Client: What sort of surface does this minibinder cover?

Consultant: A mostly helical face of the SWIM zinc finger domain protein from Solobacterium moorei, with a little strand and some loops alongside. It mixes aromatic, aliphatic and charged side chains.

Client: Here is the target sequence: MGLLELASTRSIYRGLSYYRSGAVLSASFDNKHTITAKVKGSNCEKYDVRIDLDNPRKCKCTCPHAQSRNYCKHMVAVYFYIHPFLADFKYRIIMDVLREDTKRKQDEYESIKRQVMAMSIDELRNYVINSMIEENYHNQGYDDYEDETDMELYDLFWEDKE

And here is the starting binder: RRRRRRRRRRRRLRRKMIELRAVKEAIAALARALRRGGGDTIALMREFRELEEEYREVAQEIAELAREL

A model of the two together, with the target as the first chain:
């Protein structure tokens, strides 16, 4: 089990961000699996970092968060510094997911906008009326389909219409 | 509830497909670096092994998600 499996999701994202911003000042292998590095922190602070690729428990950092046996973002930044293709892989996933989420939300907005802009005043009024009726129905304690049993009764009645 | 679960599962599958594409591109870039030479071969081969493991895990998750849809 390696450093990235043990580090928290926050430490992984923050560590990747640190790496990409150039916070890893230097890193060198002491042997085949141990790396010693210096990482820039806030306010011109510099932390001494050591990571061990074979035994993550031997990882050390002089930052405050590492003192609690946590795997800090500085250790993760060093890990990405010596694994730049893995870092690019992780970064590309983040950027692609964000781009797709943004596009999906925009597409949903544009679809809703087209639908609303095509409605007549009478259609808009009917839509609002039905929405207010449906909201009152849900406010009477029959909200969300939280139980399959509740959906089963509804589906049985309307099965062929969907 | 069932409809919400299917939407979440489809979203997870789409994100895993993004991961699959990204890992394939990373492996290809690393392979080009190995052919070009001039880098630390031992370090590059370590990264290659890591990326192949990621590929296998992502592919397995995609298969599991697709089977449940």
């Amino acid at each position: 089990m390696g450093l990235l499996e043990l580090a928290s999701t926050r430490s992984i994202y923050r560590g990747l961000s640190y790496y990409r911003s150039g916070a890893v000042l230097s890193a060198s292998f002491d042997n085949k699996h141990t790396i010693t590095a210096k990482v820039k922190g806030s306010n011109c602070e510099k932390y001494d970092v050591r990571i061990d690729l074979d035994n993550p428990r031997k990882c050390k950092c002089t930052c405050p968060h590492a003192q609690s046996r946590n795997y800090c973002k500085h250790m993760v930044a060093v890990y990405f510094y010596i694994h730049p293709f893995l870092a690019d892989f992780k970064y590309r996933i983040i950027m692609d997911v964000l781009r797709e989420d943004t596009k999906r939300k925009q597409d949903e907005y544009e679809s809703i906008k087209r639908q609303v802009m095509a409605m007549s005043i009478d259609e808009l009024r009917n839509y609002v009326i039905n929405s207010m009726i449906e909201e009152n129905y849900h406010n009477q304690g029959y909200d969300d389909y939280e139980d399959e049993t509740d959906m089963e009764l509804y589906d049985l009645f309307w099965e062929d219409k969907e | 509830r069932r409809r919400r679960r299917r939407r979440r599962r489809r979203r997870r599958l789409r994100r895993k497909m993004i991961e699959l594409r990204a890992v394939k591109e990373a492996i290809a870039a690393l392979a080009r670096a190995l052919r070009r030479g001039g880098g630390d071969t031992i370090a590059l081969m370590r990264e290659f092994r890591e990326l192949e493991e990621e590929y296998r895990e992502v592919a397995q998750e995609i298969a599991e998600l697709a089977r449940e849809l």

How should I read the results?

Consultant: The structures and the changes in binding all come from a model's assessment of each interface, and none is measured. Each candidate makes replacements in the best binder so far, the incumbent, and is compared with it.

Client: What does Val23→Ala do, in the binder's first helix?

Consultant: It is predicted to improve binding. The starting binder cannot be placed reliably on the target, whereas Ala23 now rests against target Phe89. A methyl group may let the helix approach that ring more closely than branched valine does. This becomes the incumbent.

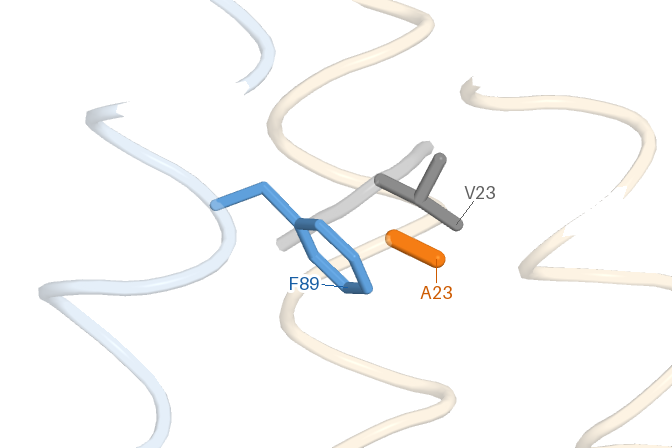
Val23→Ala beside target Phe89, with the old side chain gray, the new one orange and target residues blue. The close-ups each come from a single predicted structure, whose polar contacts are dashed; the discussion ignores those that don't recur across predictions.

Client: And Ala26→Phe, a turn further along?

Consultant: It is expected to enhance affinity greatly, and it is kept. Alanine touches only target Phe89, while phenylalanine also reaches Asp88 and Arg92. The ring probably covers surface that a methyl leaves bare. Elsewhere, binder Arg46 gains contact with target His83, while binder Ala22 and Ala33 lose target Arg92 and Phe85, respectively.

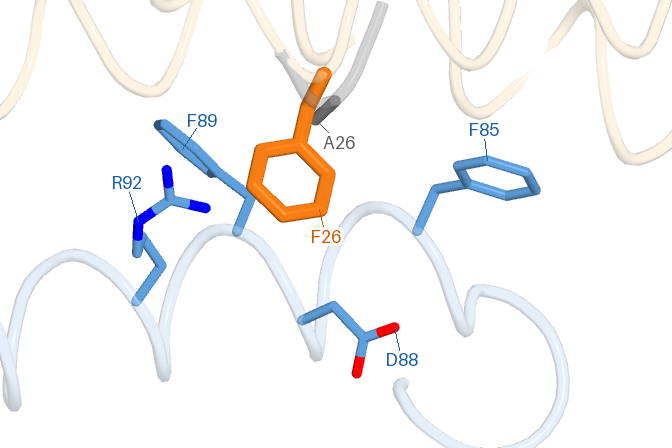
Ala26→Phe with target Phe85, Asp88, Phe89 and Arg92.

Client: What about Ala23→Ile?

Consultant: Binding is predicted to be severely impaired, so alanine stays. Both side chains lie against target Phe89, and binder Glu47 even gains contact with target Pro84, so the contacts alone don't explain it. Taken with valine, it suggests that a bulky, branched side chain fits poorly here.

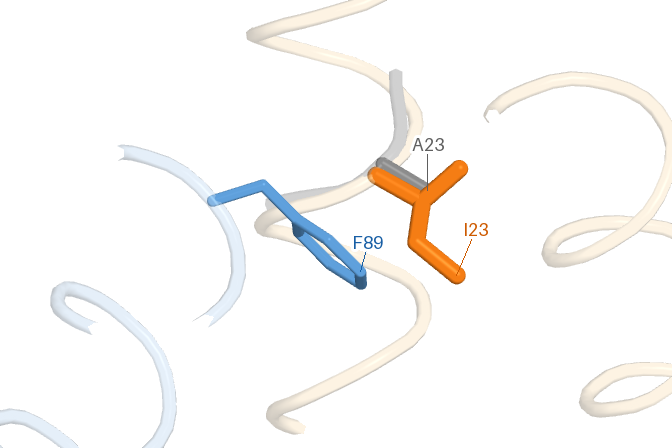
Ala23→Ile next to target Phe89.

Client: How does Ala43→Ile fare, in the second helix?

Consultant: It is predicted to improve binding and is carried forward. Alanine makes no lasting contact, but isoleucine reaches target Phe29 and Ile82. The larger side chain plausibly buries a hydrophobic patch beyond alanine's reach.

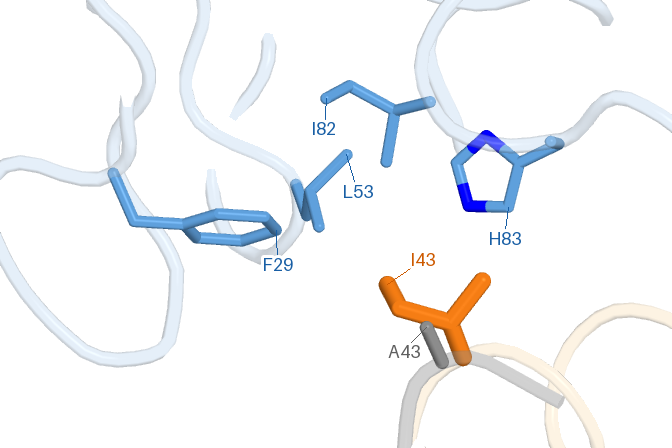
Ala43→Ile with target Phe29, Leu53, Ile82 and His83.

Client: What of Arg15→Ser/Ala29→Leu/Leu30→Ser/Glu50→Asp, across both helices?

Consultant: That candidate is expected to reduce affinity sharply and is set aside. In the incumbent, Arg15 lies against target Val97 and forms salt bridges with Asp101 and Asp150. Binder Ala29 and Leu30 cover target Phe85, and binder Glu50 hydrogen-bonds to target Tyr79. Afterward, no dependable bound arrangement emerges. Lost charge pairing and lost hydrophobic cover could both matter, but no single replacement can be blamed.

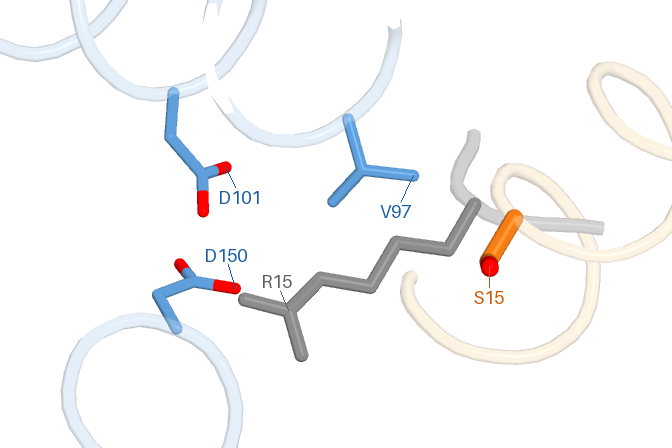
Arg15→Ser with target Val97, Asp101 and Asp150.

Client: And Arg7→Lys, early in the first helix?

Consultant: Predicted binding is essentially unchanged, so the incumbent stands. Neither side chain holds on to the target, and the positive charge is preserved. Neighboring binder Arg8 picks up target Asp147, without evident benefit.

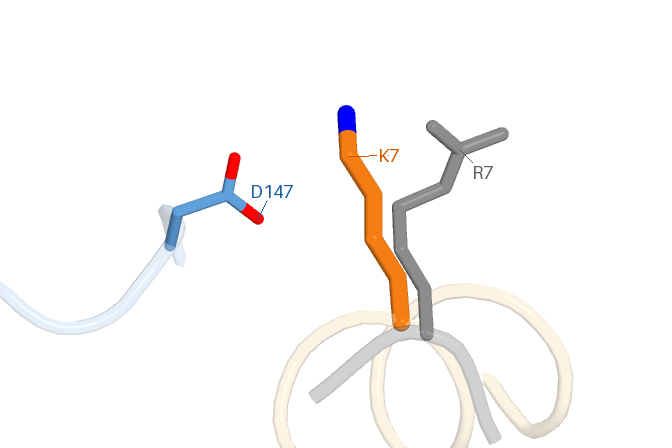
Arg7→Lys, shown with target Asp147.

Client: What happens with Arg11→Lys/Ile18→Val/Ala23→Ser/Glu25→Gln, all in the first helix?

Consultant: Together they are predicted to impair binding greatly, and none is kept. Beforehand, binder Arg11 and Glu25 form salt bridges with target Asp147 and Arg92, respectively. Binder Ile18 sits against target Asp96, Val97 and Glu100, and binder Ala23 meets target Phe89. The candidate's position on the target is uncertain. Each replacement looks mild, but trimming a hydrophobic side chain, adding a hydroxyl and removing a charge may add up.

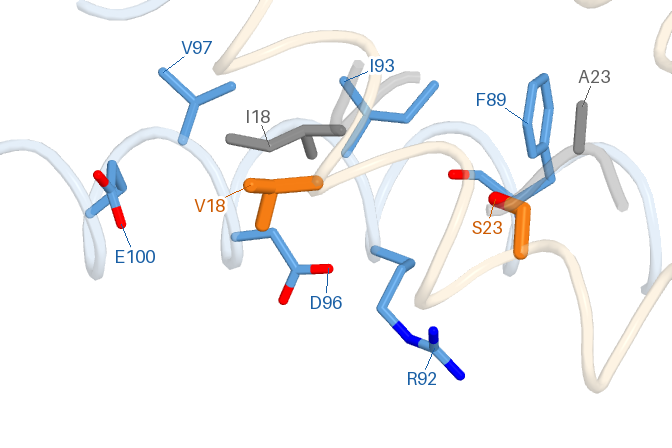
Ile18→Val/Ala23→Ser overlaid on the incumbent's pose, with target Phe89, Arg92, Ile93, Asp96, Val97 and Glu100.

Client: What about Leu51→Pro, in the second helix?

Consultant: Expected affinity falls steeply, and leucine stays. Leu51 nestles against target Leu86 and Phe89, whereas the proline version has no clear docking position. Proline offers less hydrophobic reach and cannot donate a backbone hydrogen bond, so it may disturb both the contact and the helix.

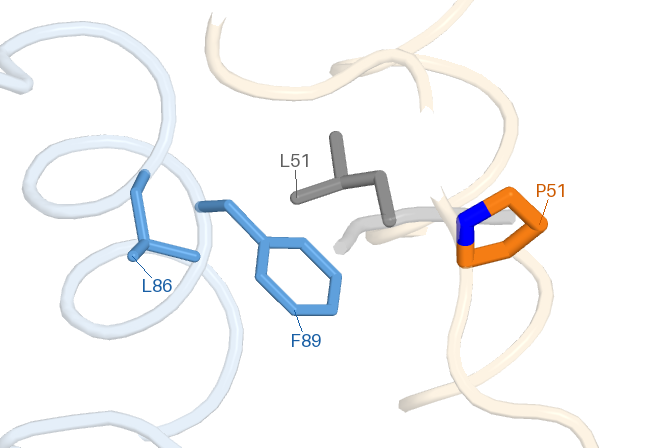
Leu51→Pro overlaid on the incumbent's pose, with target Leu86 and Phe89.

Client: How does Phe26→Met compare?

Consultant: It is predicted to impair binding, so phenylalanine remains. Methionine keeps target Asp88 and Phe89 and adds Phe85, but gives up Arg92. Alanine also misses that arginine, which suggests that a broad, flat ring suits this spot better than a small or flexible side chain.

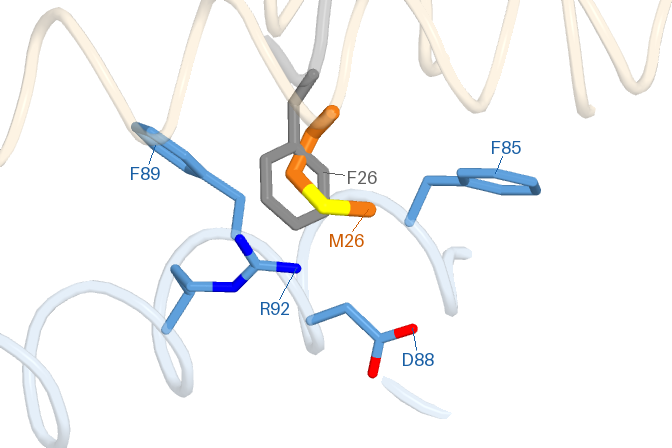
Phe26→Met with target Phe85, Asp88, Phe89 and Arg92.

Client: And Arg14→Val/Glu25→Gln/Leu30→Ala/Glu47→Thr, spanning both helices?

Consultant: A large reduction in affinity is expected, and the incumbent stands. Its Arg14 sits near the like charge of target Arg104, its Glu25 pairs with target Arg92, and its Leu30 covers target Phe85. Its Glu47 lies against target His83 and Phe85 and hydrogen-bonds to the backbone of Phe85 and Leu86. The candidate finds no convincing placement. Any relief from repulsion seems outweighed, though the individual effects can't be separated.

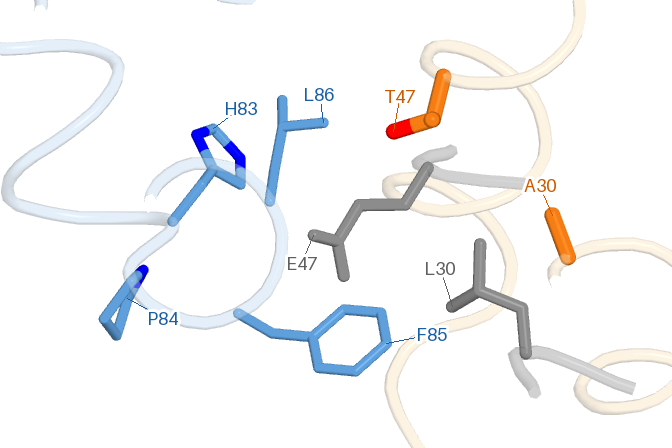
Leu30→Ala/Glu47→Thr with target His83, Pro84, Phe85 and Leu86.

Client: What does Glu25→Lys do alone?

Consultant: It is predicted to impair binding severely and is dropped. Glutamate forms a salt bridge with target Arg92, and with lysine the model no longer settles on a complex. Putting a positive charge opposite arginine probably turns attraction into repulsion.

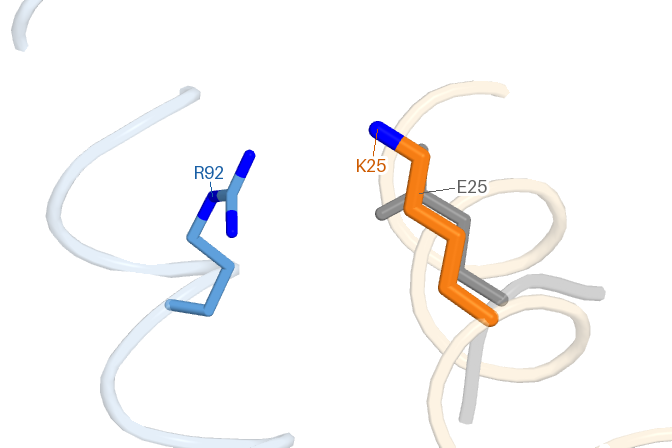
Glu25→Lys with target Arg92.

Client: And Glu47→Ala, in the second helix?

Consultant: This is expected to reduce affinity greatly, so it is not kept. Alanine's side chain cannot reproduce glutamate's hydrogen bonds to the backbone of target Phe85 and Leu86, and the binder's placement becomes unreliable. A carboxylate is a good partner for exposed backbone NH groups near the start of a helix, so Glu47 may act as an anchor.

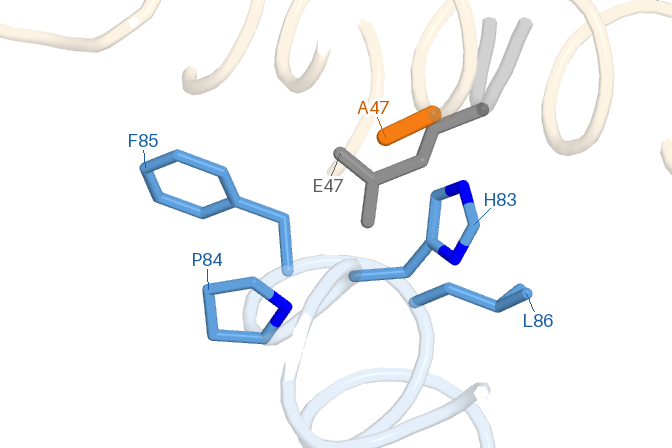
Glu47→Ala with target His83, Pro84, Phe85 and Leu86.

Client: What about Glu54→Asp, further along that helix?

Consultant: Predicted binding is heavily impaired, and glutamate stays. Glu54 leans on target Phe89, while aspartate instead forms a salt bridge with target Lys90. Glutamate's extra methylene may be worth more against the ring than the new charge pair is.

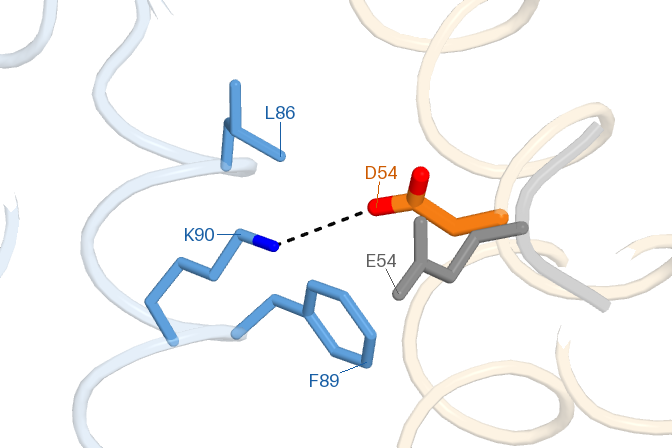
Glu54→Asp with target Leu86, Phe89 and Lys90.

Client: How does Glu47→Asp turn out?

Consultant: It is expected to reduce affinity sharply and is discarded. The charge survives, yet the well-defined fit against target His83, Phe85 and Leu86 gives way to an uncertain arrangement. Aspartate is probably too short to bring its carboxylate to the target's backbone.

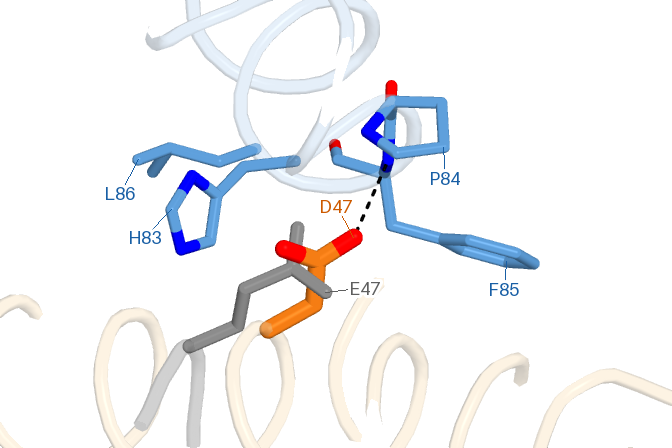
Glu47→Asp with target His83, Pro84, Phe85 and Leu86.

Client: And Glu47→Ser?

Consultant: The prediction is greatly impaired binding, so Glu47 remains. Serine only grazes target His83 and Leu86, without the backbone hydrogen bonds or the contact with Phe85. Alongside alanine and aspartate, it suggests that this position needs both glutamate's length and its carboxylate.

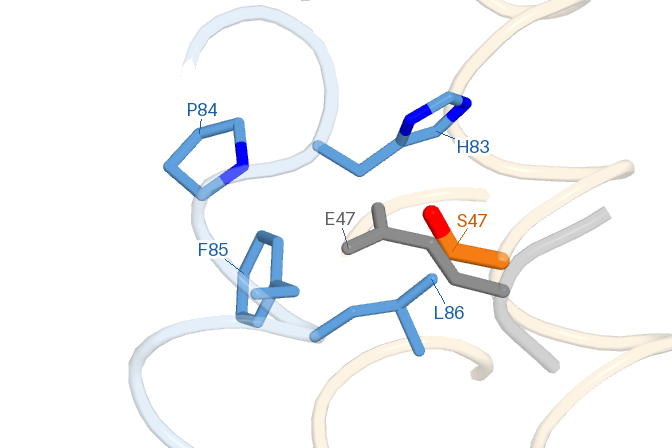
Glu47→Ser with target His83, Pro84, Phe85 and Leu86.

Client: Back in the first helix, what does Arg11→Ile do?

Consultant: It is expected to enhance affinity, giving a new incumbent. Arginine's salt bridge with target Asp147 is exchanged for isoleucine resting against target Arg104, perhaps along the nonpolar part of that side chain. Binder Arg7 gains a salt bridge with target Glu108, which may also help. Like charges remain close, though: binder Arg7 and Arg15 now approach target Arg104, while binder Arg14 no longer does.

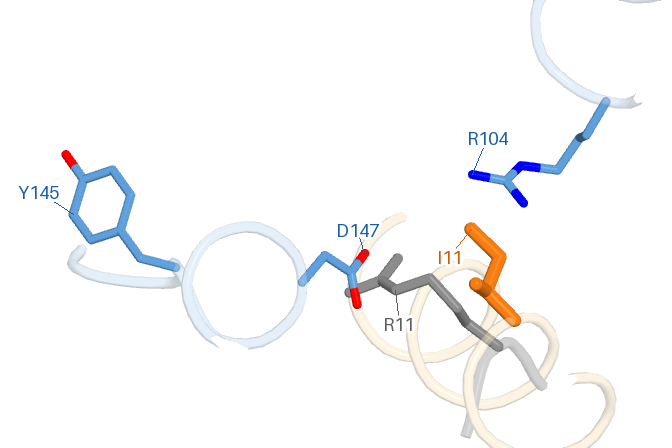
Arg11→Ile with target Arg104, Tyr145 and Asp147.

Client: What of Arg7→Lys/Glu25→Asp/Asp40→Asn/Glu50→Met, involving both helices and the loop between them?

Consultant: The combination is predicted to improve binding, and all of it is carried forward. Binder Lys7 keeps the salt bridge with target Glu108 without crowding Arg104, and binder Asp25 preserves the pairing with target Arg92. In the loop, binder Asn40 brushes target Phe29, where aspartate has no regular partner. Binder Met50 trades a hydrogen bond to target Tyr79 for hydrophobic contact with Leu86, and binder Arg46 takes over bonding to that tyrosine while losing its packing against target His83. Binder Ala22 and Ala29 also settle against target Arg92 and Phe85. Less repulsion and more burial are plausible reasons, but no one replacement can take the credit.

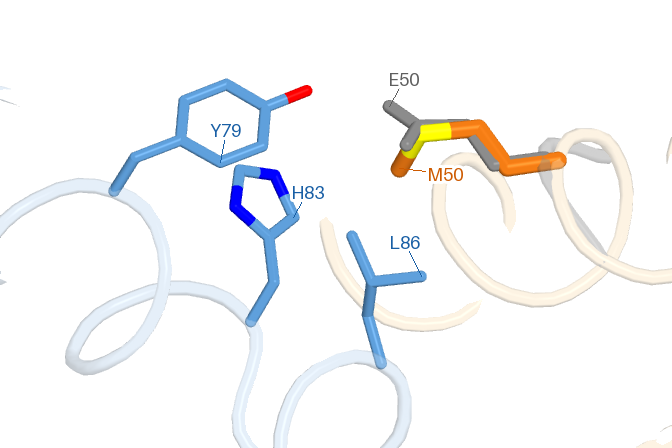
Glu50→Met with target Tyr79, His83 and Leu86.

Client: And Arg8→Lys, in the first helix?

Consultant: Expected affinity stays about level, so arginine is retained. Arg8 skims target Glu146, whereas lysine forms a salt bridge with target Asp147. Meanwhile binder Arg46 loses its hydrogen bond to target Tyr79, so gain and loss may cancel.

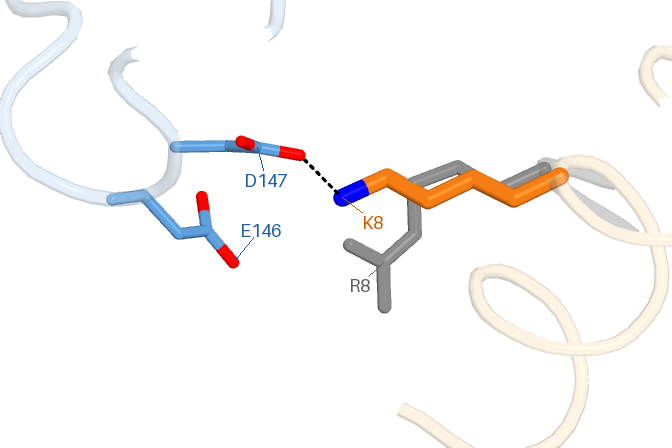
Arg8→Lys with target Glu146 and Asp147.

Client: Which design comes out best overall?

Consultant: The one carrying Arg7→Lys/Arg11→Ile/Val23→Ala/Glu25→Asp/Ala26→Phe/Asp40→Asn/Ala43→Ile/Glu50→Met. It is predicted to bind far better than the starting binder, with a confidently modelled interface.

Its sequence is: RRRRRRKRRRIRLRRKMIELRAAKDFIAALARALRRGGGNTIILMREFRMLEEEYREVAQEIAELAREL

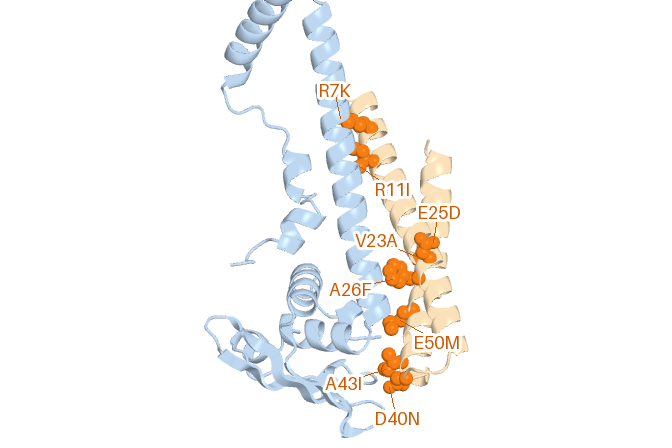
The whole complex, with the target pale blue, the binder pale orange and side chains that differ from the start as orange spheres.

Client: So what does this target want from a binder?

Consultant: The predictions favor two helices covering target Phe85, Leu86 and Phe89. On the binder, that means a small alanine at 23, an aromatic ring at 26, leucine at 51 and glutamate's length at 54. Leu30 and Met50 add cover, though neither is tested alone. Binder Ile43 extends the hydrophobic contact to target Phe29 and Ile82, while binder Ile11 and Ile18 lie against target Arg104 and Val97, respectively.

Among polar contacts, they favor glutamate at binder position 47, reaching the backbone of target Phe85 and Leu86, and an acidic side chain at 25, facing target Arg92. They argue against branched bulk at binder position 23, a positive charge at 25, proline at 51, and shortening the glutamate at 47 or 54, even when its charge is preserved.